The target was a DUF192 domain-containing protein from Pseudomonadota.

Target sequence: MYRVDAEVAETSGRRAQGLMGRERLLPHEGMVFVFPEQRAHCMWMRNTPLPLSVAFIDEAGRIINIEQMQPHTEDNHCAARPARYALEMNLGWFAQKGLGPGATVRGLKALPPPQ

Starting nanobody, numbered sequentially: QVQLVESGGGLVQAGGSLRLSCAVSGRTLSRYFSGWFRQAPGKEREFVATIASRGDYTLYADSVKGRFTISRDTAKNMVFLQMNSLKIEDTALYYCAVLEPDPNSRYFNRDDMSYWGQGTQVTVSS

This is the structural model for those sequences.
């Protein structure tokens, strides 16, 4: 079991901003996106200088897929199935911890509701 | 004004192939996340394939992986869908669609395309 210290992006403004312009994350820090609907969300790295991995997560808290994202790229990285959450960590974090599709992320239902 | 016109649909036997084309006018294709969607009678429109605005990242629905290929020709402002090994369940009205992503947002929804074509019918018979 691995603990993360995530900023919460529960509003449309916080989700839109994400980690744009952020220059550092400590190894256990990240951002969790809380979406209003379980949908096929896609992310890109415009204006985002940190190299990131993103896990798309369903309503039950299970990882659907994980994408590796390079800084300042405009490739689209999409949930393979409808996702309720996305968790961004430093690039490679999930792989280093041996986490992949089907792994459970706990504590998501306690987050502020999406707006 | 952005307009999308699909062509290349038709009747084909199972196991056959078709190539769909989508001509995009009004704005250059290099600014768009592009895709193909389909809708069978009595069903909701579903994602088939998408291609990133920069041209070389593609995503496919599980039901079409290995059989369908999305591509584009930015010089001609066209998007294509090569459909091989067609199955009866591929029968649907096929739509081309494009999205101009908000440059101030980290995310978008794959299904919230900005502009849609009128569709081209693909009918697969046994």
């Amino acid at each position: 079991m691995y603990r993360v210290d995530a900023e919460v992006a529960e509003t449309s403004g916080r989700r839109a901003q994400g980690l744009m312009g952020r220059e550092r994350l400590l190894p256990h820090e990240g951002m969790v996106f809380v979406f209003p609907e379980q949908r096929a969300h896609c992310m890109w790295m415009r204006n985002t200088p940190l190299p990131l991995s993103v896990a798309f997560i369903d309503e039950a808290g299970r990882i659907i897929n994980i994408e590796q994202m390079q800084p300042h790229t405009e490739d689209n990285h999409c949930a393979a199935r409808p996702a309720r959450y996305a968790l961004e960590m430093n690039l490679g974090w999930f792989a280093q911890k041996g986490l992949g599709p089907g792994a459970t992320v706990r504590g998501l239902k306690a987050l502020p509701p999406p707006q | 004004q952005v307009q999308l016109v699909e062509s290349g649909g038709g009747l084909v036997q199972a196991g056959g192939s078709l190539r769909l084309s989508c001509a995009v006018s009004g704005r250059t294709l290099s600014r768009y996340f592009s895709g193909w969607f389909r809708q069978a009678p009595g069903k909701e429109r579903e994602f088939v394939a998408t291609i990133a605005s920069r041209g070389d990242y593609t995503l496919y629905a599980d039901s079409v992986k290995g059989r369908f290929t999305i591509s584009r020709d930015t010089a001609k402002n066209m998007v294509f869908l090569q459909m091989n090994s067609l199955k009866i369940e591929d029968t649907a009205l096929y739509y081309c669609a494009v999205l101009e992503p908000d440059p101030n947002s980290r995310y978008f929804n794959r299904d919230d395309m900005s502009y849609w074509g009128q569709g081209t019918q693909v009918t697969v018979s046994s």

All structures and outcomes here were computed rather than measured, and real binding may differ.

The first candidate combined F33→D in CDR1 with R54→T in CDR2 and ranked lower than the starting nanobody. F33 had rested against target N76, and R54 had formed a salt bridge with target E74. The mutant could not be placed reliably, so either loss may have been responsible.

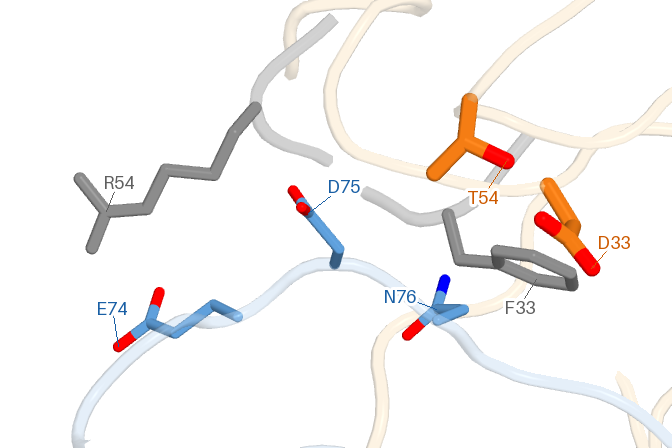
F33→D and R54→T near target E74, D75 and N76, with old side chains in gray, new ones in orange and target residues in blue. Throughout, dashed lines are the polar contacts of just the one model drawn; the discussion ignores those that don't recur across predictions.

R110→W in CDR3 was predicted to be neutral and was not kept. Arginine had lain against target A40, pairing backbone to backbone. Tryptophan still hydrogen-bonded to the A40 backbone and also reached target C42, but the added contact brought no evident gain.

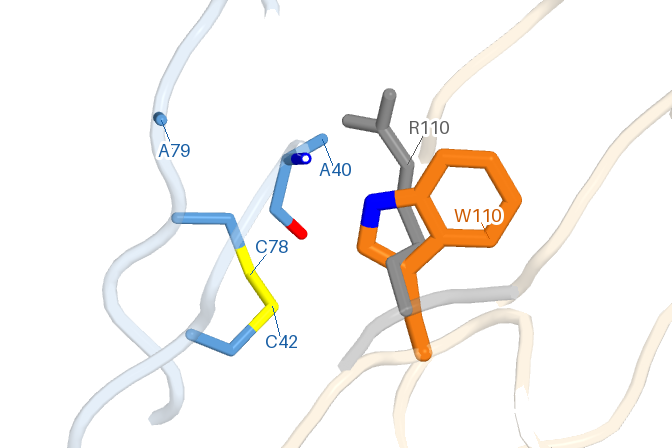
R110→W beside target A40, C42 and C78.

With P103→N and S105→D in CDR3, the predicted effect was strongly negative. P103 had packed against target R46 and S105 against target A16, with backbone hydrogen bonds to R46 and W44, respectively. No dependable complex emerged. Losing proline's rigidity or adding a charge beside A16 could each have unsettled the loop.

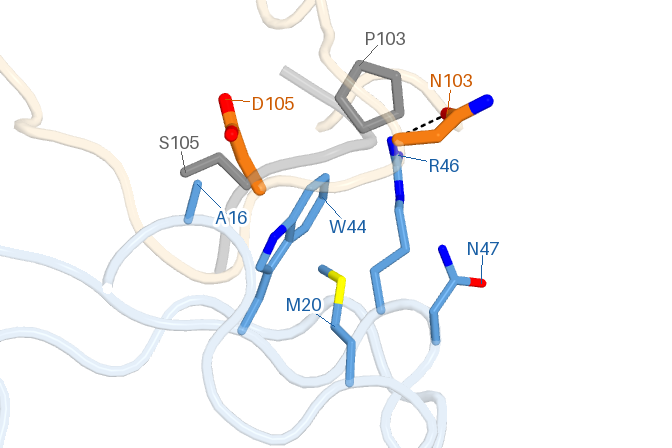
P103→N and S105→D near target A16, W44 and R46.

The CDR2 mutation Y57→S outperformed the start in silico and gave the new parent sequence. Tyrosine had hydrogen-bonded to target E67 and leaned on target N76, whereas serine bonded to the N76 backbone. A small polar residue seemed to suit this stretch of main chain better than a ring.

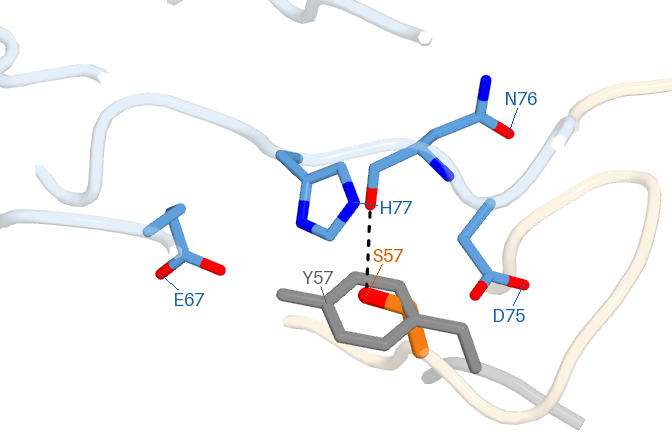
Y57→S with target E67, D75 and N76.

Pairing G55→D in CDR2 with R106→G in CDR3 was predicted to be highly deleterious. G55 had only grazed target D75, but R106 had packed against target A16, M20 and M43, hydrogen-bonded to the A16 and W44 backbones, and formed a salt bridge with E88. The mutant had no reliable placement. Removing the arginine was a likely cause, although an acid near D75 may have contributed.

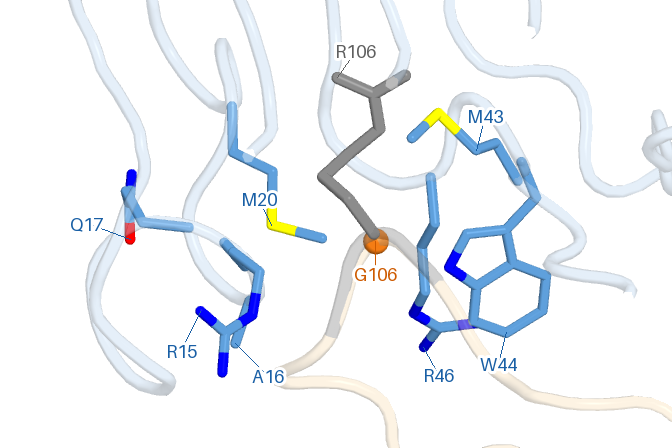
R106→G amid target A16, M20, M43 and W44.

A candidate carrying D56→E and S57→F in CDR2 ranked lower than the parent sequence. F57 gave up serine's bond to the target N76 backbone and settled against target C78. E56 bonded to that backbone instead but brought its negative charge close to target D75, while binder R54 switched its salt bridge from E74 to D75. Either mutation could have driven this rearrangement.

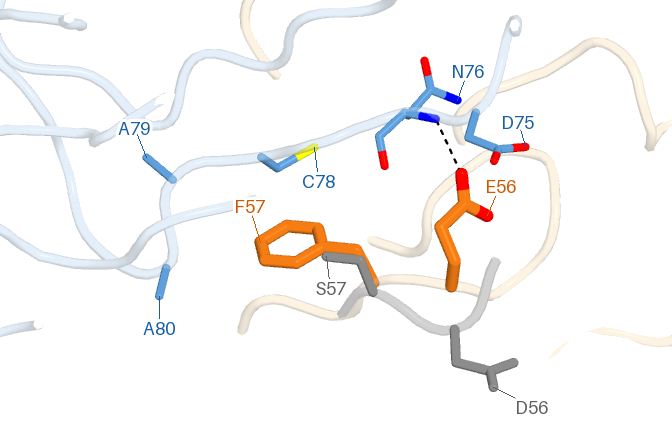
D56→E and S57→F near target D75, N76 and C78, with the old binder overlaid on the new pose.

S105→I with R106→N, both in CDR3, underperformed in silico. I105 preserved serine's contacts with target A16 and W44. N106 kept the backbone pairing and touched target M20 and the target's own F33, but lost the M43 packing and E88 salt bridge. This suggested that a short, neutral amide could not replace arginine's reach and charge, though the mutation was not tested alone.

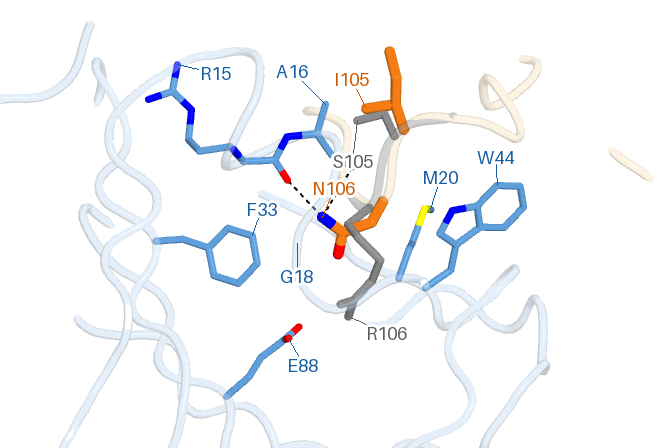
S105→I and R106→N with target A16, M20, F33, W44 and E88.

The predicted effect of D111→W in CDR3 was negative. Aspartate had just brushed target R39, and tryptophan made only glancing contact with R39 and A40. Elsewhere, binder A52 lost its packing against target N76, and binder R54 moved from target E74 to D75. The bulky ring may have shifted the binder while finding little to cover.

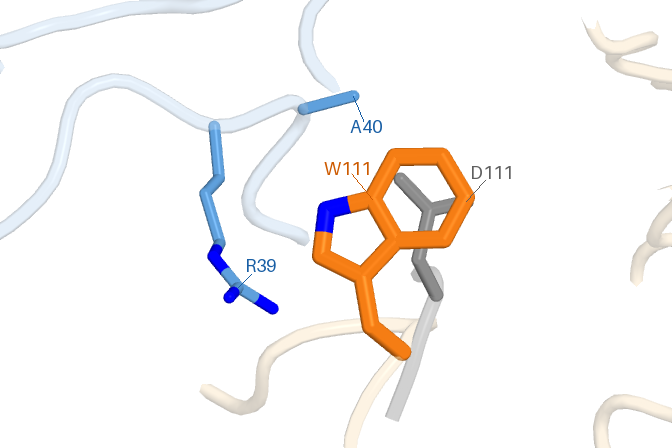
D111→W beside target R39 and A40.

Combining A52→I in CDR2 with N104→Y in CDR3 produced a candidate that ranked far lower. I52 still met target N76, and Y104 remained at the fringe of target A16 and M20. However, binder S57 lost its bond to the N76 backbone, and binder R54 its packing against target E74. The branched isoleucine may have pushed CDR2 away, but a role for the tyrosine could not be excluded.

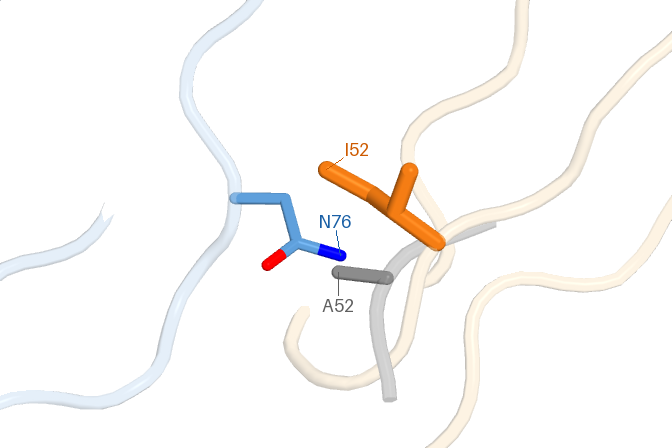
A52→I next to target N76.

On its own, D56→E ranked about level with the parent sequence, which was retained. Both acids made only marginal contact with target D75. This tolerance pointed to S57→F, alone or in combination, as the liability in the earlier pair.

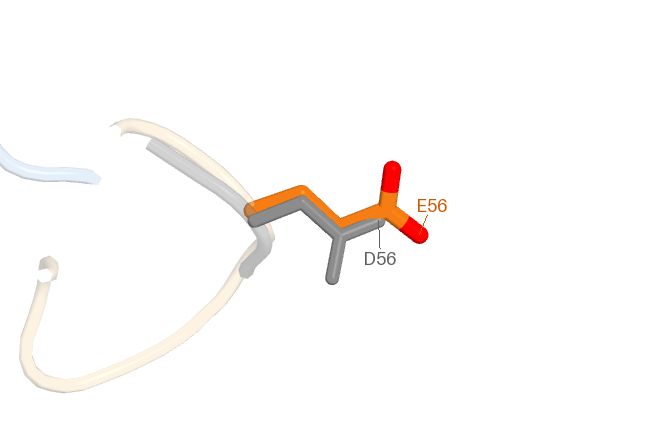
D56→E, with no target residue close enough to be drawn.

S57→F in CDR2 together with N104→S in CDR3 was predicted to be deleterious. Phenylalanine lay against target N76 in place of serine's hydrogen bond, and binder A52 lost its contact with N76. S104, like the asparagine, hardly engaged target A16 and M20. An aromatic residue at 57 was again the likelier cause.

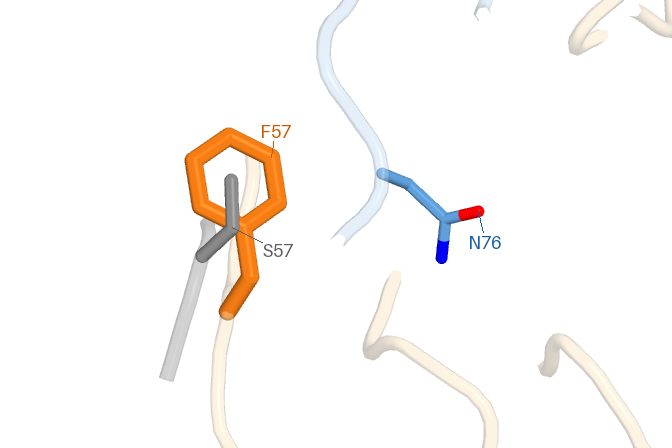
S57→F next to target N76.

G55→S in CDR2 and P101→L in CDR3 together ranked higher, and both were carried forward. Where glycine had scarcely reached target D75, serine packed against it and formed a hydrogen bond, a natural pairing of hydroxyl and carboxylate. Leucine kept proline's contact with target W44, perhaps fitting the indole ring better. Their contributions could not be separated.

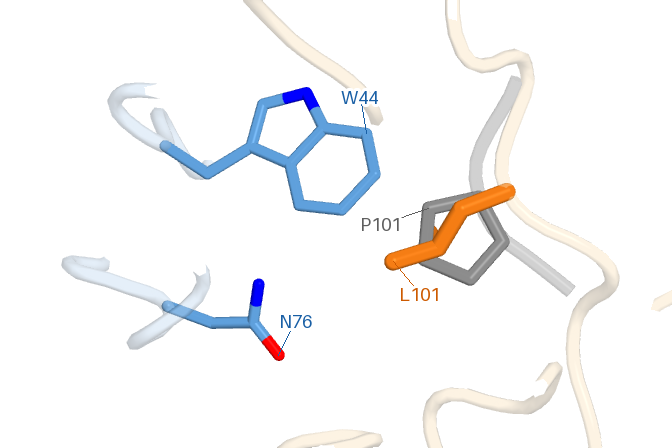
P101→L with target W44 and N76.

For S53→A and L59→H in CDR2, the predicted effect was positive, and both entered the parent sequence. S53 had only skimmed target E74 and N76, and alanine made no consistent contact. Histidine rested on target C78 as leucine had. The contacts did not explain the gain.

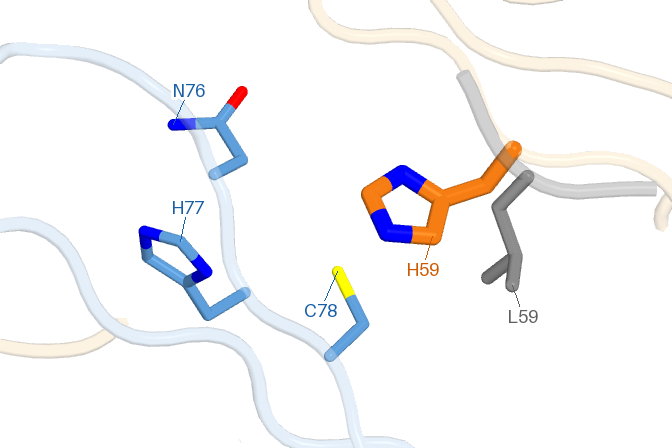
L59→H near target N76, H77 and C78.

The single CDR1 mutation F33→L underperformed the parent sequence in silico. Phenylalanine had packed against target N76, which leucine barely reached. Binder H59 picked up contact with N76, but binder R110 lost its backbone pairing with target A40. The aromatic ring may therefore have helped to seat the binder beyond its own site.

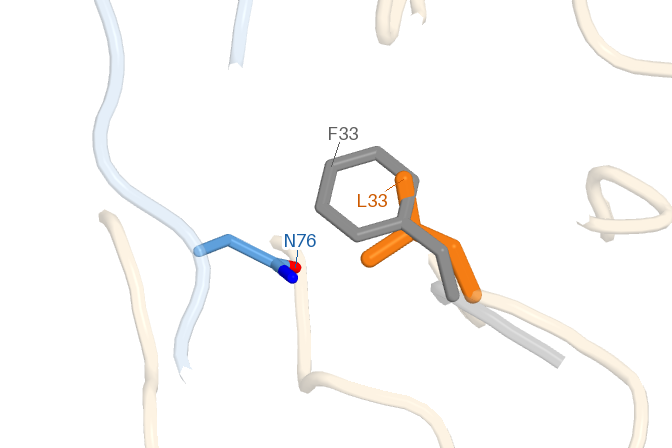
F33→L next to target N76.

H59→W in CDR2 ranked far lower. Tryptophan kept histidine's contact with target C78 and extended to target E67, so no lost contact accounted for the drop. The larger ring may have crowded this edge or shielded the E67 carboxylate from water.

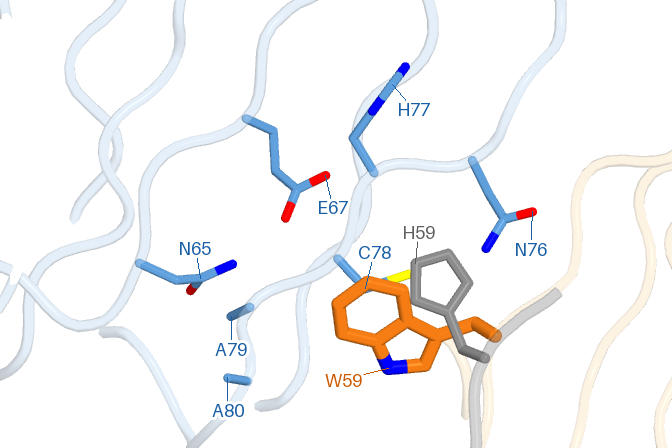
H59→W among target E67, N76, H77 and C78.

The best design carried S53→A, G55→S, Y57→S, L59→H and P101→L. It ranked far higher than the start, and its interface was predicted with confidence.

Final sequence: QVQLVESGGGLVQAGGSLRLSCAVSGRTLSRYFSGWFRQAPGKEREFVATIAARSDSTHYADSVKGRFTISRDTAKNMVFLQMNSLKIEDTALYYCAVLELDPNSRYFNRDDMSYWGQGTQVTVSS

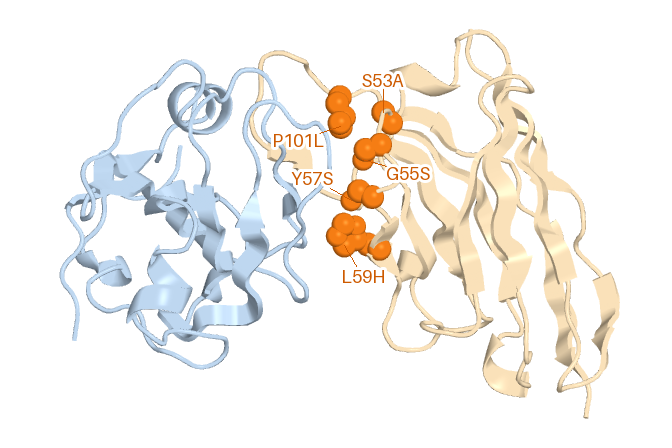
The final complex, with the target in pale blue, the binder in pale orange and side chains that differ from the start as orange spheres.

Against this target, the predictions favored a CDR3 that paired its backbone with target A16, A40, C42 and W44. At its center, binder R106 supplied a long, positive side chain that lay against target M20 and M43 and reached E88. Binder Y107 and F108 added aromatic packing, and N109 and D112 engaged target R39, although these were never varied. Nonpolar binder residues L101 and P103 covered target W44 and R46, with a small serine at 105 beside target A16.

Along target E74 to C78, the favored binder had phenylalanine at 33, alanine at 52 and 53, arginine at 54 for the E74 salt bridge, small hydroxyl side chains at 55 and 57, and histidine at 59. Single mutations argued against leucine at 33 and tryptophan at 59 or 111, while E56 and W110 were tolerated without benefit. Paired mutations argued, less certainly, against shortening R106, replacing P103, enlarging A52, placing an acid at 55 or 105, or returning an aromatic ring to 57.